Redesigning a Minibinder for Phosphopantetheine Adenylyltransferase

The surface that the binder covered on bacterial phosphopantetheine adenylyltransferase comprised a largely hydrophobic helix face, an exposed strand edge and the loop beyond it. The 72-residue minibinder laid its first helix across this surface and paired its first strand with the target's. All structures and outcomes here came from computation, with no experimental measurement.

Target sequence: MKRVLYPGTFDPITLGHVDVISKAARLFDEVVVGVAAQTPKETLFELEERMELVERTLKHFSFSNAIALPYTGLTVDFAKELNCCAIIRGLRAVSDFETEFQLALMNRRLKPEIETLFLMPEDNHIYLSSSLVKEISRLGGEISAFVPTVVMEALKQKIGKRNSNPVAISRPR

Starting binder: MRKVFSEKEVIEFIREALKAFREIRERRREEGTDSSIDLIIIIKGDKVYIIIISENGGKIRIIVFIFRIKEE

Structure prediction before any mutation:
């Protein structure tokens, strides 16, 4: 049995993440989507919310060999605990690959038996990030092409509550 | 004879490969060809594997680059 770990904050999960999960699910027997409880940045969604969005997304796309689990601490330690053979990372065309590569080399030094695989999203999703999606949503932009429907609904509720305005700004007709 | 590469040299190669790969995917999309191209990077031990997979009309081609990374 070949199990892999796909770690992330998933705040929220995007269609770029779904592409990577889909590819990993075709290559391996089981994919654990590891939802990090700890993050250096403040999250829009609480851990339980992020877990629910991932779980509903996995069900919606019928990924029968993918499950979501929360974790704390080092990703390599969690991968070892789960007896994973590899850590999956998304490979975006954006400037953060150097950081991702250096982290993968550090993980190799910490747990040399754990390999790192980089997988690309589809062409139309290669630029997506949770931060970009949140920013577009906050500015009132359309996000349906970037996230699962359950995430779009969750973003509208979370952002809509914050953007409720009693001042007389009328909606255009 | 295998060449040993620094981390910096491997990063630069991958950056150039990603740029070229993206240009190839964009061209294929614009031309509307019945083909696909994908990239997988595997870090295993002291090696980095760069695997390019292309499919044209049901034929699959796989190209593998292998780099040995200098310790430190």
């Amino acid at each position: 049995m070949k199990r892999v770990l796909y770690p992330g904050t998933f705040d929220p999960i995007t269609l770029g993440h779904v592409d990577v999960i889909s590819k990993a699910a075709r290559l391996f027997d089981e994919v654990v989507v590891g939802v990090a409880a700890q993050t250096p940045k403040e999250t829009l969604f609480e851990l339980e919310e992020r877990m629910e969005l991932v779980e509903r997304t996995l069900k919606h796309f019928s990924f029968s060999n993918a499950i979501a689990l929360p974790y704390t601490g080092l990703t390599v330690d969690f991968a070892k605990e789960l007896n994973c053979c590899a850590i999956i990372r998304g490979l975006r065309a954006v400037s953060d690959f150097e950081t991702e590569f250096q982290l993968a080399l550090m993980n190799r030094r910490l747990k040399p038996e754990i390999e790192t695989l980089f997988l690309m999203p589809e062409d139309n999703h290669i630029y997506l990030s949770s931060s970009l999606v949140k920013e577009i949503s906050r500015l009132g932009g359309e996000i349906s092409a970037f996230v699962p429907t359950v995430v779009m609904e969750a973003l509208k509720q979370k952002i809509g509550k914050r953007n409720s305005n009693p001042v007389a700004i009328s909606r255009p007709r | 004879m295998r060449k040993v590469f620094s981390e910096k040299e491997v990063i630069e190669f991958i950056r150039e490969a990603l740029k070229a790969f993206r240009e190839i995917r964009e061209r294929r999309r614009e031309e509307g060809t019945d083909s696909s191209i994908d990239l997988i990077i595997i870090i295993k031990g002291d090696k980095v594997y760069i695997i390019i997979i292309s499919e044209n009309g049901g034929k699959i081609r796989i190209i593998v680059f292998i780099f040995r990374i200098k310790e430190e």

Each variant was built on, and compared with, the best design so far, called the template. All edits were in the binder.

1. L18F with K44Y sharply lowered predicted affinity. Helical Leu18 had rested against target Leu91 and Phe97, while Lys44 on the strand had formed a salt bridge with target Glu115. Crowding by the ring or loss of the charge pair may have contributed, but the variant could not be placed reliably.

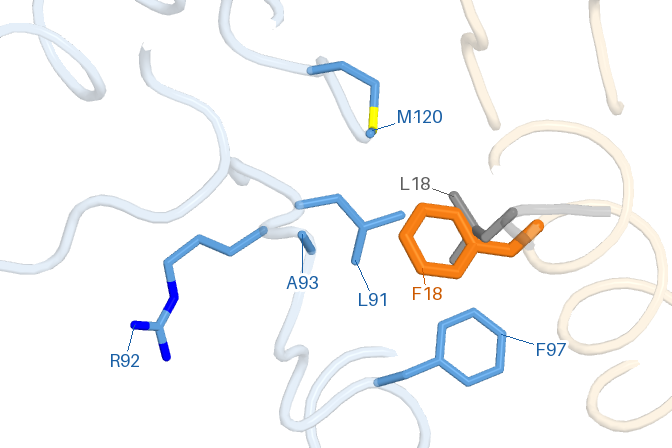
L18F beside target Leu91, Phe97 and Met120, with the old side chain gray, the new one orange and target residues blue. Only one of the repeated predictions is pictured each time, with dashes for its possible hydrogen bonds; some don't hold up in repeat predictions, and the text doesn't count them.

2. R29Y with I41F was disfavored by the calculation. Arg29 in the helix had touched target Asp123, and Ile41 on the strand had fitted against target Leu91, Phe97 and Phe118. Phenylalanine may have been too bulky there, although no trustworthy binding arrangement emerged to test this.

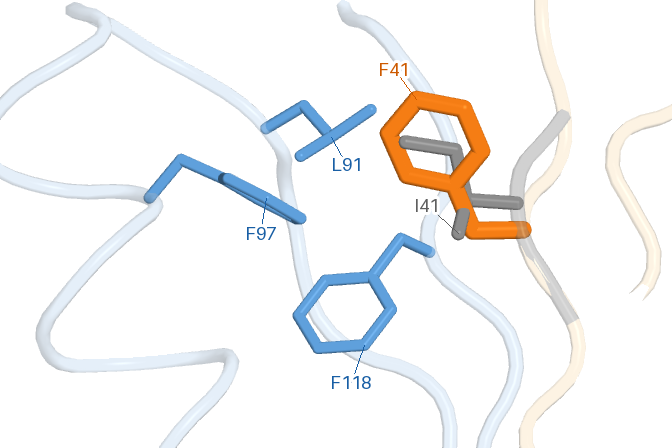
I41F with target Leu91, Phe97 and Phe118.

3. I43F and G45D were together predicted to diminish binding greatly. Ile43 on the strand had contacted target Phe101 and Phe118, and the backbone of Gly45, in the following loop, had hydrogen-bonded to target Arg108. The complex became uncertain, leaving both a crowded ring and lost glycine flexibility as possible causes.

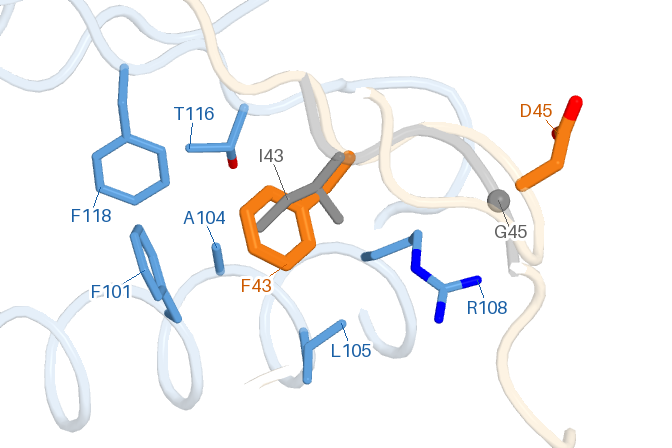
I43F and G45D near target Phe101, Arg108 and Phe118.

4. Predicted affinity rose with E7I and I43L. Helical Glu7 had touched target Leu105 and paired with target Arg109; isoleucine gave up the salt bridge but lay against both Phe101 and Leu105. Leu43 kept the backbone hydrogen bond to target Thr116 and the Phe101 contact, exchanging Phe118 for Ala104 and Leu105. Better coverage of this nonpolar patch probably explained the pair's gain. The variant became the template.

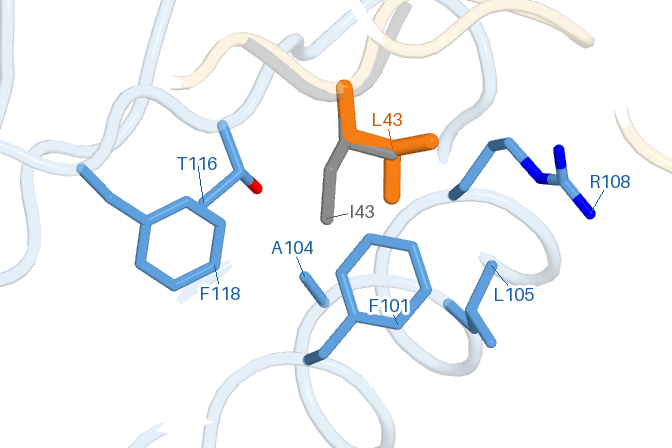
I43L among target Phe101, Ala104, Leu105 and Phe118.

5. The combination of L39R and E71Q was far inferior by the score, and its position on the target was unresolved. Leu39 on the strand had leaned on target Met120, and Glu71 near the binder's end had formed a salt bridge with target Arg108. Either putting a charge beside methionine or removing that bridge could have been costly.

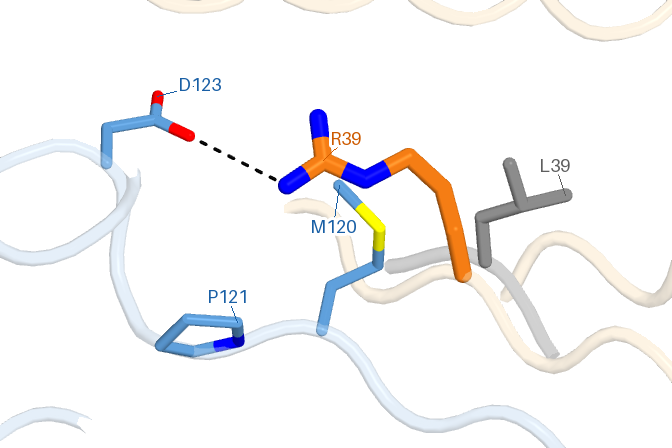
L39R near target Met120, Pro121 and Asp123.

6. R15Q with R22L, both in the helix, was predicted to boost binding. Gln15 retained contact with target Val94 but lost the salt bridge to Glu98. Arg22 had touched target Ile126 and hydrogen-bonded to Tyr127, whereas leucine only grazed these residues, Val94 and Met120. Elsewhere, binder Val10 reached target Phe101 and binder Ile11 reached Phe97, suggesting that the helix sat better without the two arginines. Both edits were carried forward.

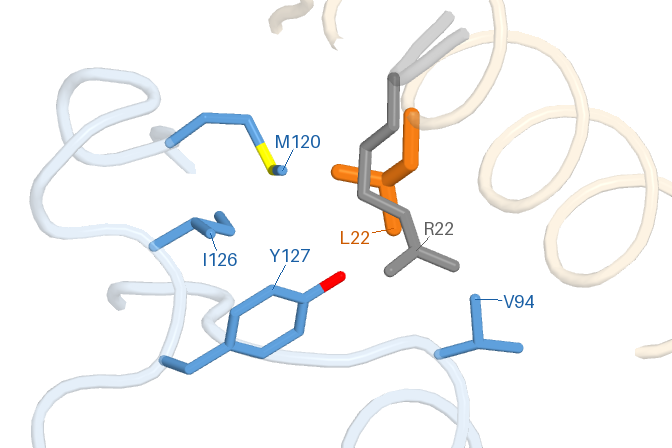
R22L with target Val94, Met120, Ile126 and Tyr127.

7. K19I with E71N left predicted affinity essentially unchanged, so the template stayed. Ile19 in the helix met target Val94 more fully than lysine had, while Asn71 lost the salt bridge to target Arg108. Unless the effects cancelled, that bridge mattered little, which pointed to Arg39 as the likelier problem in variant 5.

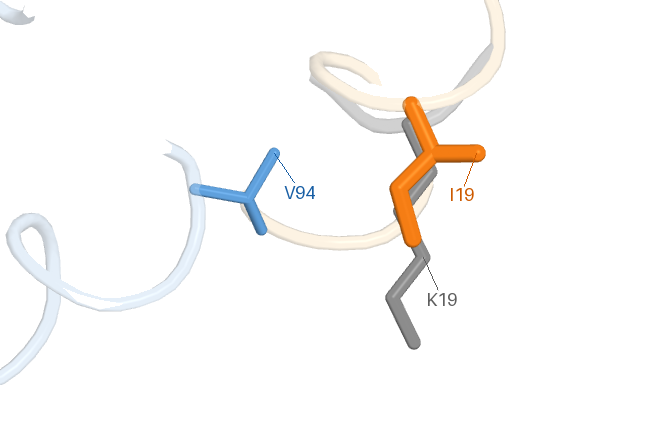
K19I beside target Val94.

8. Predicted affinity fell with I41V and R61T. The shorter Val41 kept its packing and backbone hydrogen bond with target Phe118 but no longer reached Phe97. Binder Leu18 also lost Phe97, although binder Gln15 gained it. Position 61, on the third strand, had no lasting target contact in either form. Looser packing around Phe97 was a possible cause, but an indirect effect of Thr61 could not be excluded.

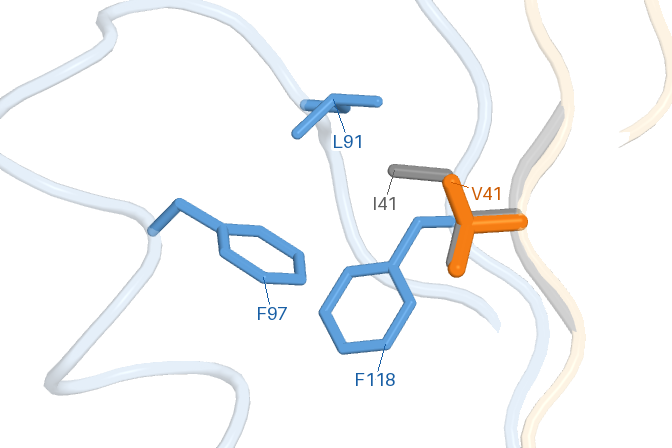
I41V with target Leu91, Phe97 and Phe118.

9. The calculation favored I14V with D34G, and this variant became the template. Val14 in the helix touched target Phe97 just as isoleucine had, and loop position 34 made no persistent target contact before or after. The contacts therefore did not explain the gain.

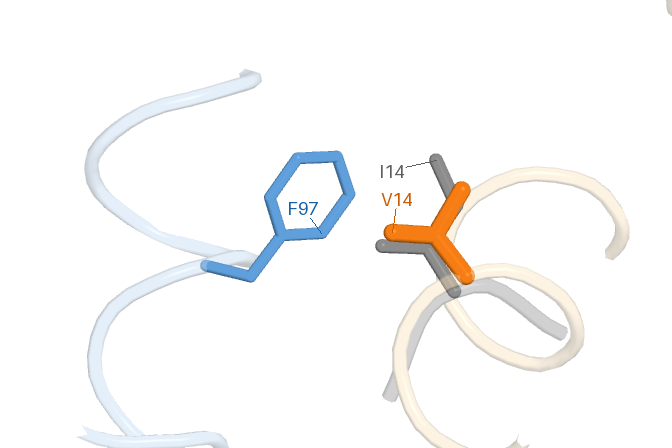
I14V against target Phe97.

10. L18M with I41V was about level with the template by the score and was not adopted. Flexible, nonpolar methionine preserved leucine's contacts with target Leu91, Val94, Phe97 and Met120. This time Val41 held both Phe97 and Phe118. Comparison with variant 8 suggested that valine's suitability depended on the surrounding residues.

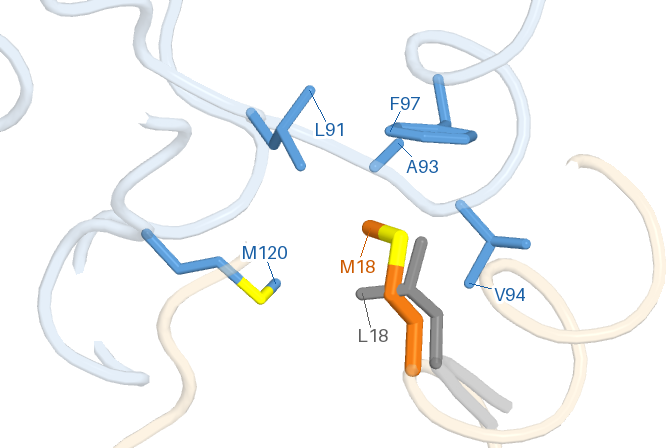
L18M among target Leu91, Val94, Phe97 and Met120.

11. K19I with L43K caused a steep fall in predicted affinity. Position 19 touched target Val94 either way. Lys43 kept target Phe101 and the backbone bond to Thr116, but lost Ala104 and Leu105 and brought a positive charge near Arg108. Since K19I had appeared harmless in variant 7, poorer packing and repulsion at position 43 were the likelier causes.

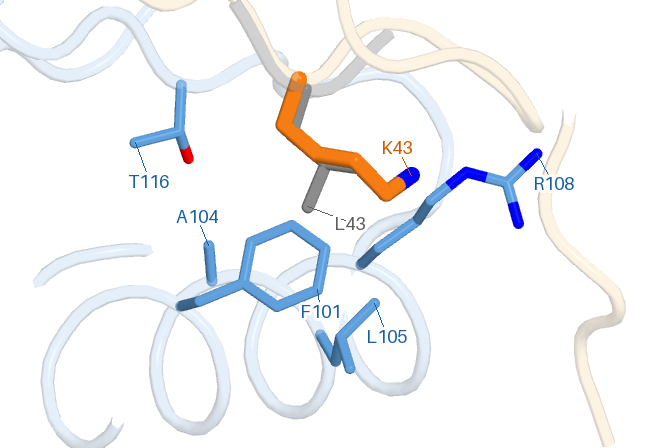
L43K near target Phe101, Ala104, Leu105 and Arg108.

12. I40M with L43A was strongly disfavored by the calculation. On the strand, Met40 added target Leu117 to the existing Leu119 contact. Ala43 preserved the backbone bond to target Thr116 but lost Phe101, Ala104 and Leu105. Strand pairing apparently could not compensate for leaving this patch unfilled, although Met40 may also have contributed.

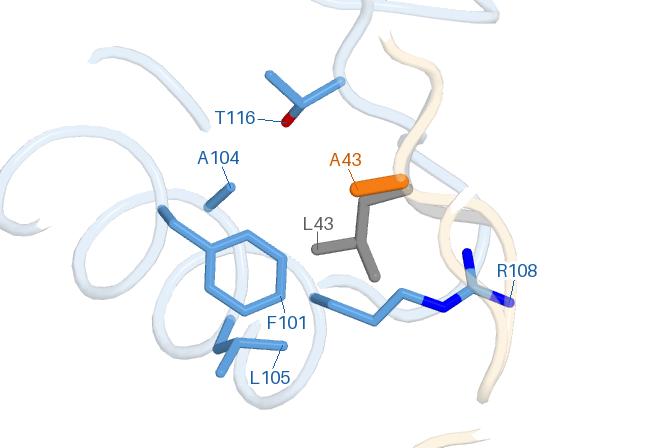
L43A with target Phe101, Ala104, Leu105 and Thr116.

13. L22F and L39K together were predicted to diminish binding severely. Phe22 pressed against target Ala93, Val94, Met120 and Ile126, where leucine had made only glancing contact, and Lys39 remained beside Met120. However, binder Ile11 lost target Phe97, and binder Leu18 lost Leu91. The ring may have displaced the helix, while the lysine echoed variant 5 in placing a charge against a nonpolar residue.

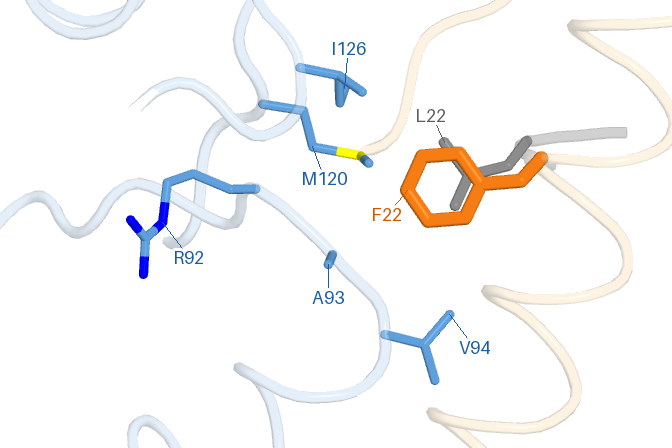
L22F among target Ala93, Val94, Met120 and Ile126.

14. K19R with I63T made no appreciable difference to predicted affinity, and the template was retained. Arginine touched target Val94 as lysine had, while position 63 on the third strand stayed without a stable target contact. Position 19 thus seemed tolerant, probably because lysine, arginine and isoleucine could all offer hydrocarbon to valine.

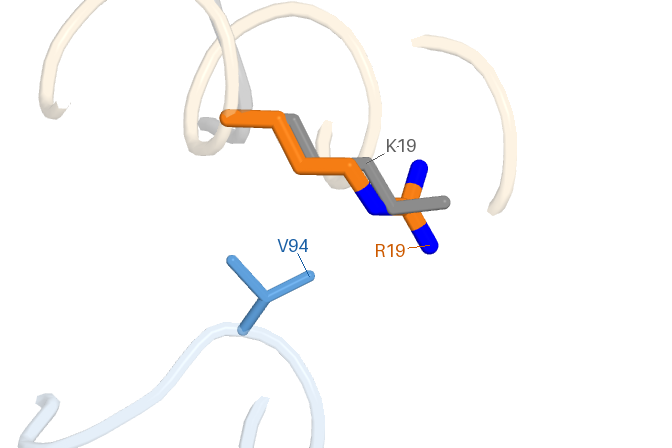
K19R beside target Val94.

15. L18W with L43Y was inferior by the score. Both rings kept the earlier contacts, with Trp18 adding target Arg92 and Ala93, and Tyr43 adding target Arg108. New contacts also appeared elsewhere, but binder Arg25 lost its hydrogen bond to the backbone of target Pro121. The extra bulk may have shifted the binder, consistent with the earlier variants bearing rings at these positions.

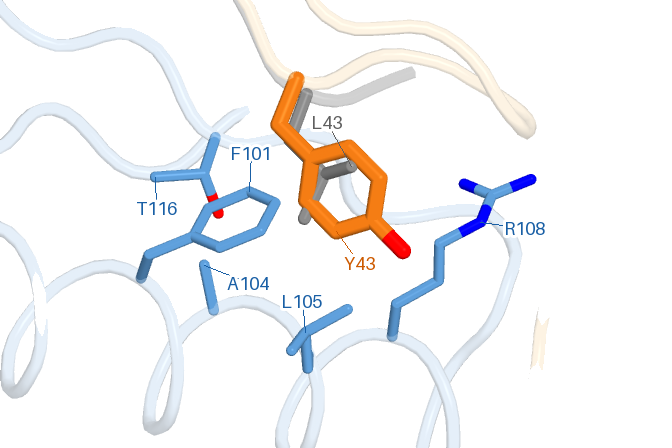
L43Y with target Phe101, Ala104, Leu105 and Arg108.

The best design overall was variant 9, carrying E7I, I14V, Q15 in place of arginine (R15Q), R22L, D34G and I43L. Its predicted affinity was far above that of the starting binder, and its interface was modelled with confidence.

Final binder: MRKVFSIKEVIEFVQEALKAFLEIRERRREEGTGSSIDLIIILKGDKVYIIIISENGGKIRIIVFIFRIKEE

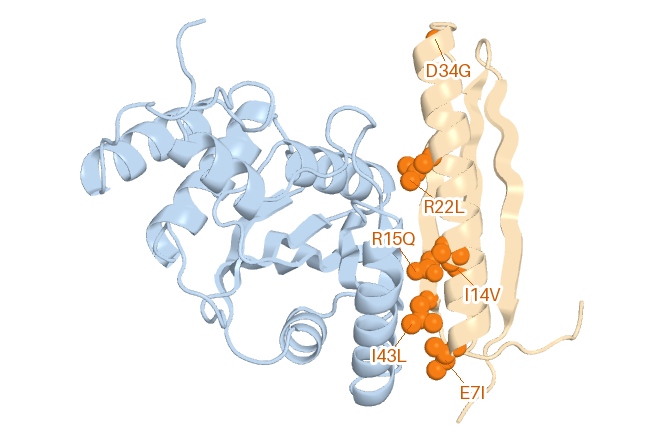
The final complex, with the target pale blue, the binder pale orange and side chains that differ from the start as orange spheres.

For this target, the predictions favored medium-sized nonpolar side chains over the patch running from target Leu91 to Leu105. Binder Ile7, Val10, Ile11 and Val14 covered target Phe97, Phe101 and Leu105, and leucine or methionine suited position 18. Along the strand, the preferred residues were Leu39 against target Met120, Ile41 against Phe97 and Phe118, and Leu43 against Phe101, Ala104 and Leu105, with backbone bonds to Phe118 and Thr116. Around this core, the best design kept salt bridges from binder Arg25 and Arg29 to target Asp123, from Asp38 to Lys23 and from Lys44 to Glu115, but did without arginine at 15 and 22.

The calculations disfavored variants with aromatic rings at binder positions 18, 22, 41 or 43, positive charge at 39 or 43, or alanine at 43. Because edits came in pairs, these individual preferences remained inferences. Overall, the predictions favored side chains that fitted the available space over larger ones that merely touched more of the target.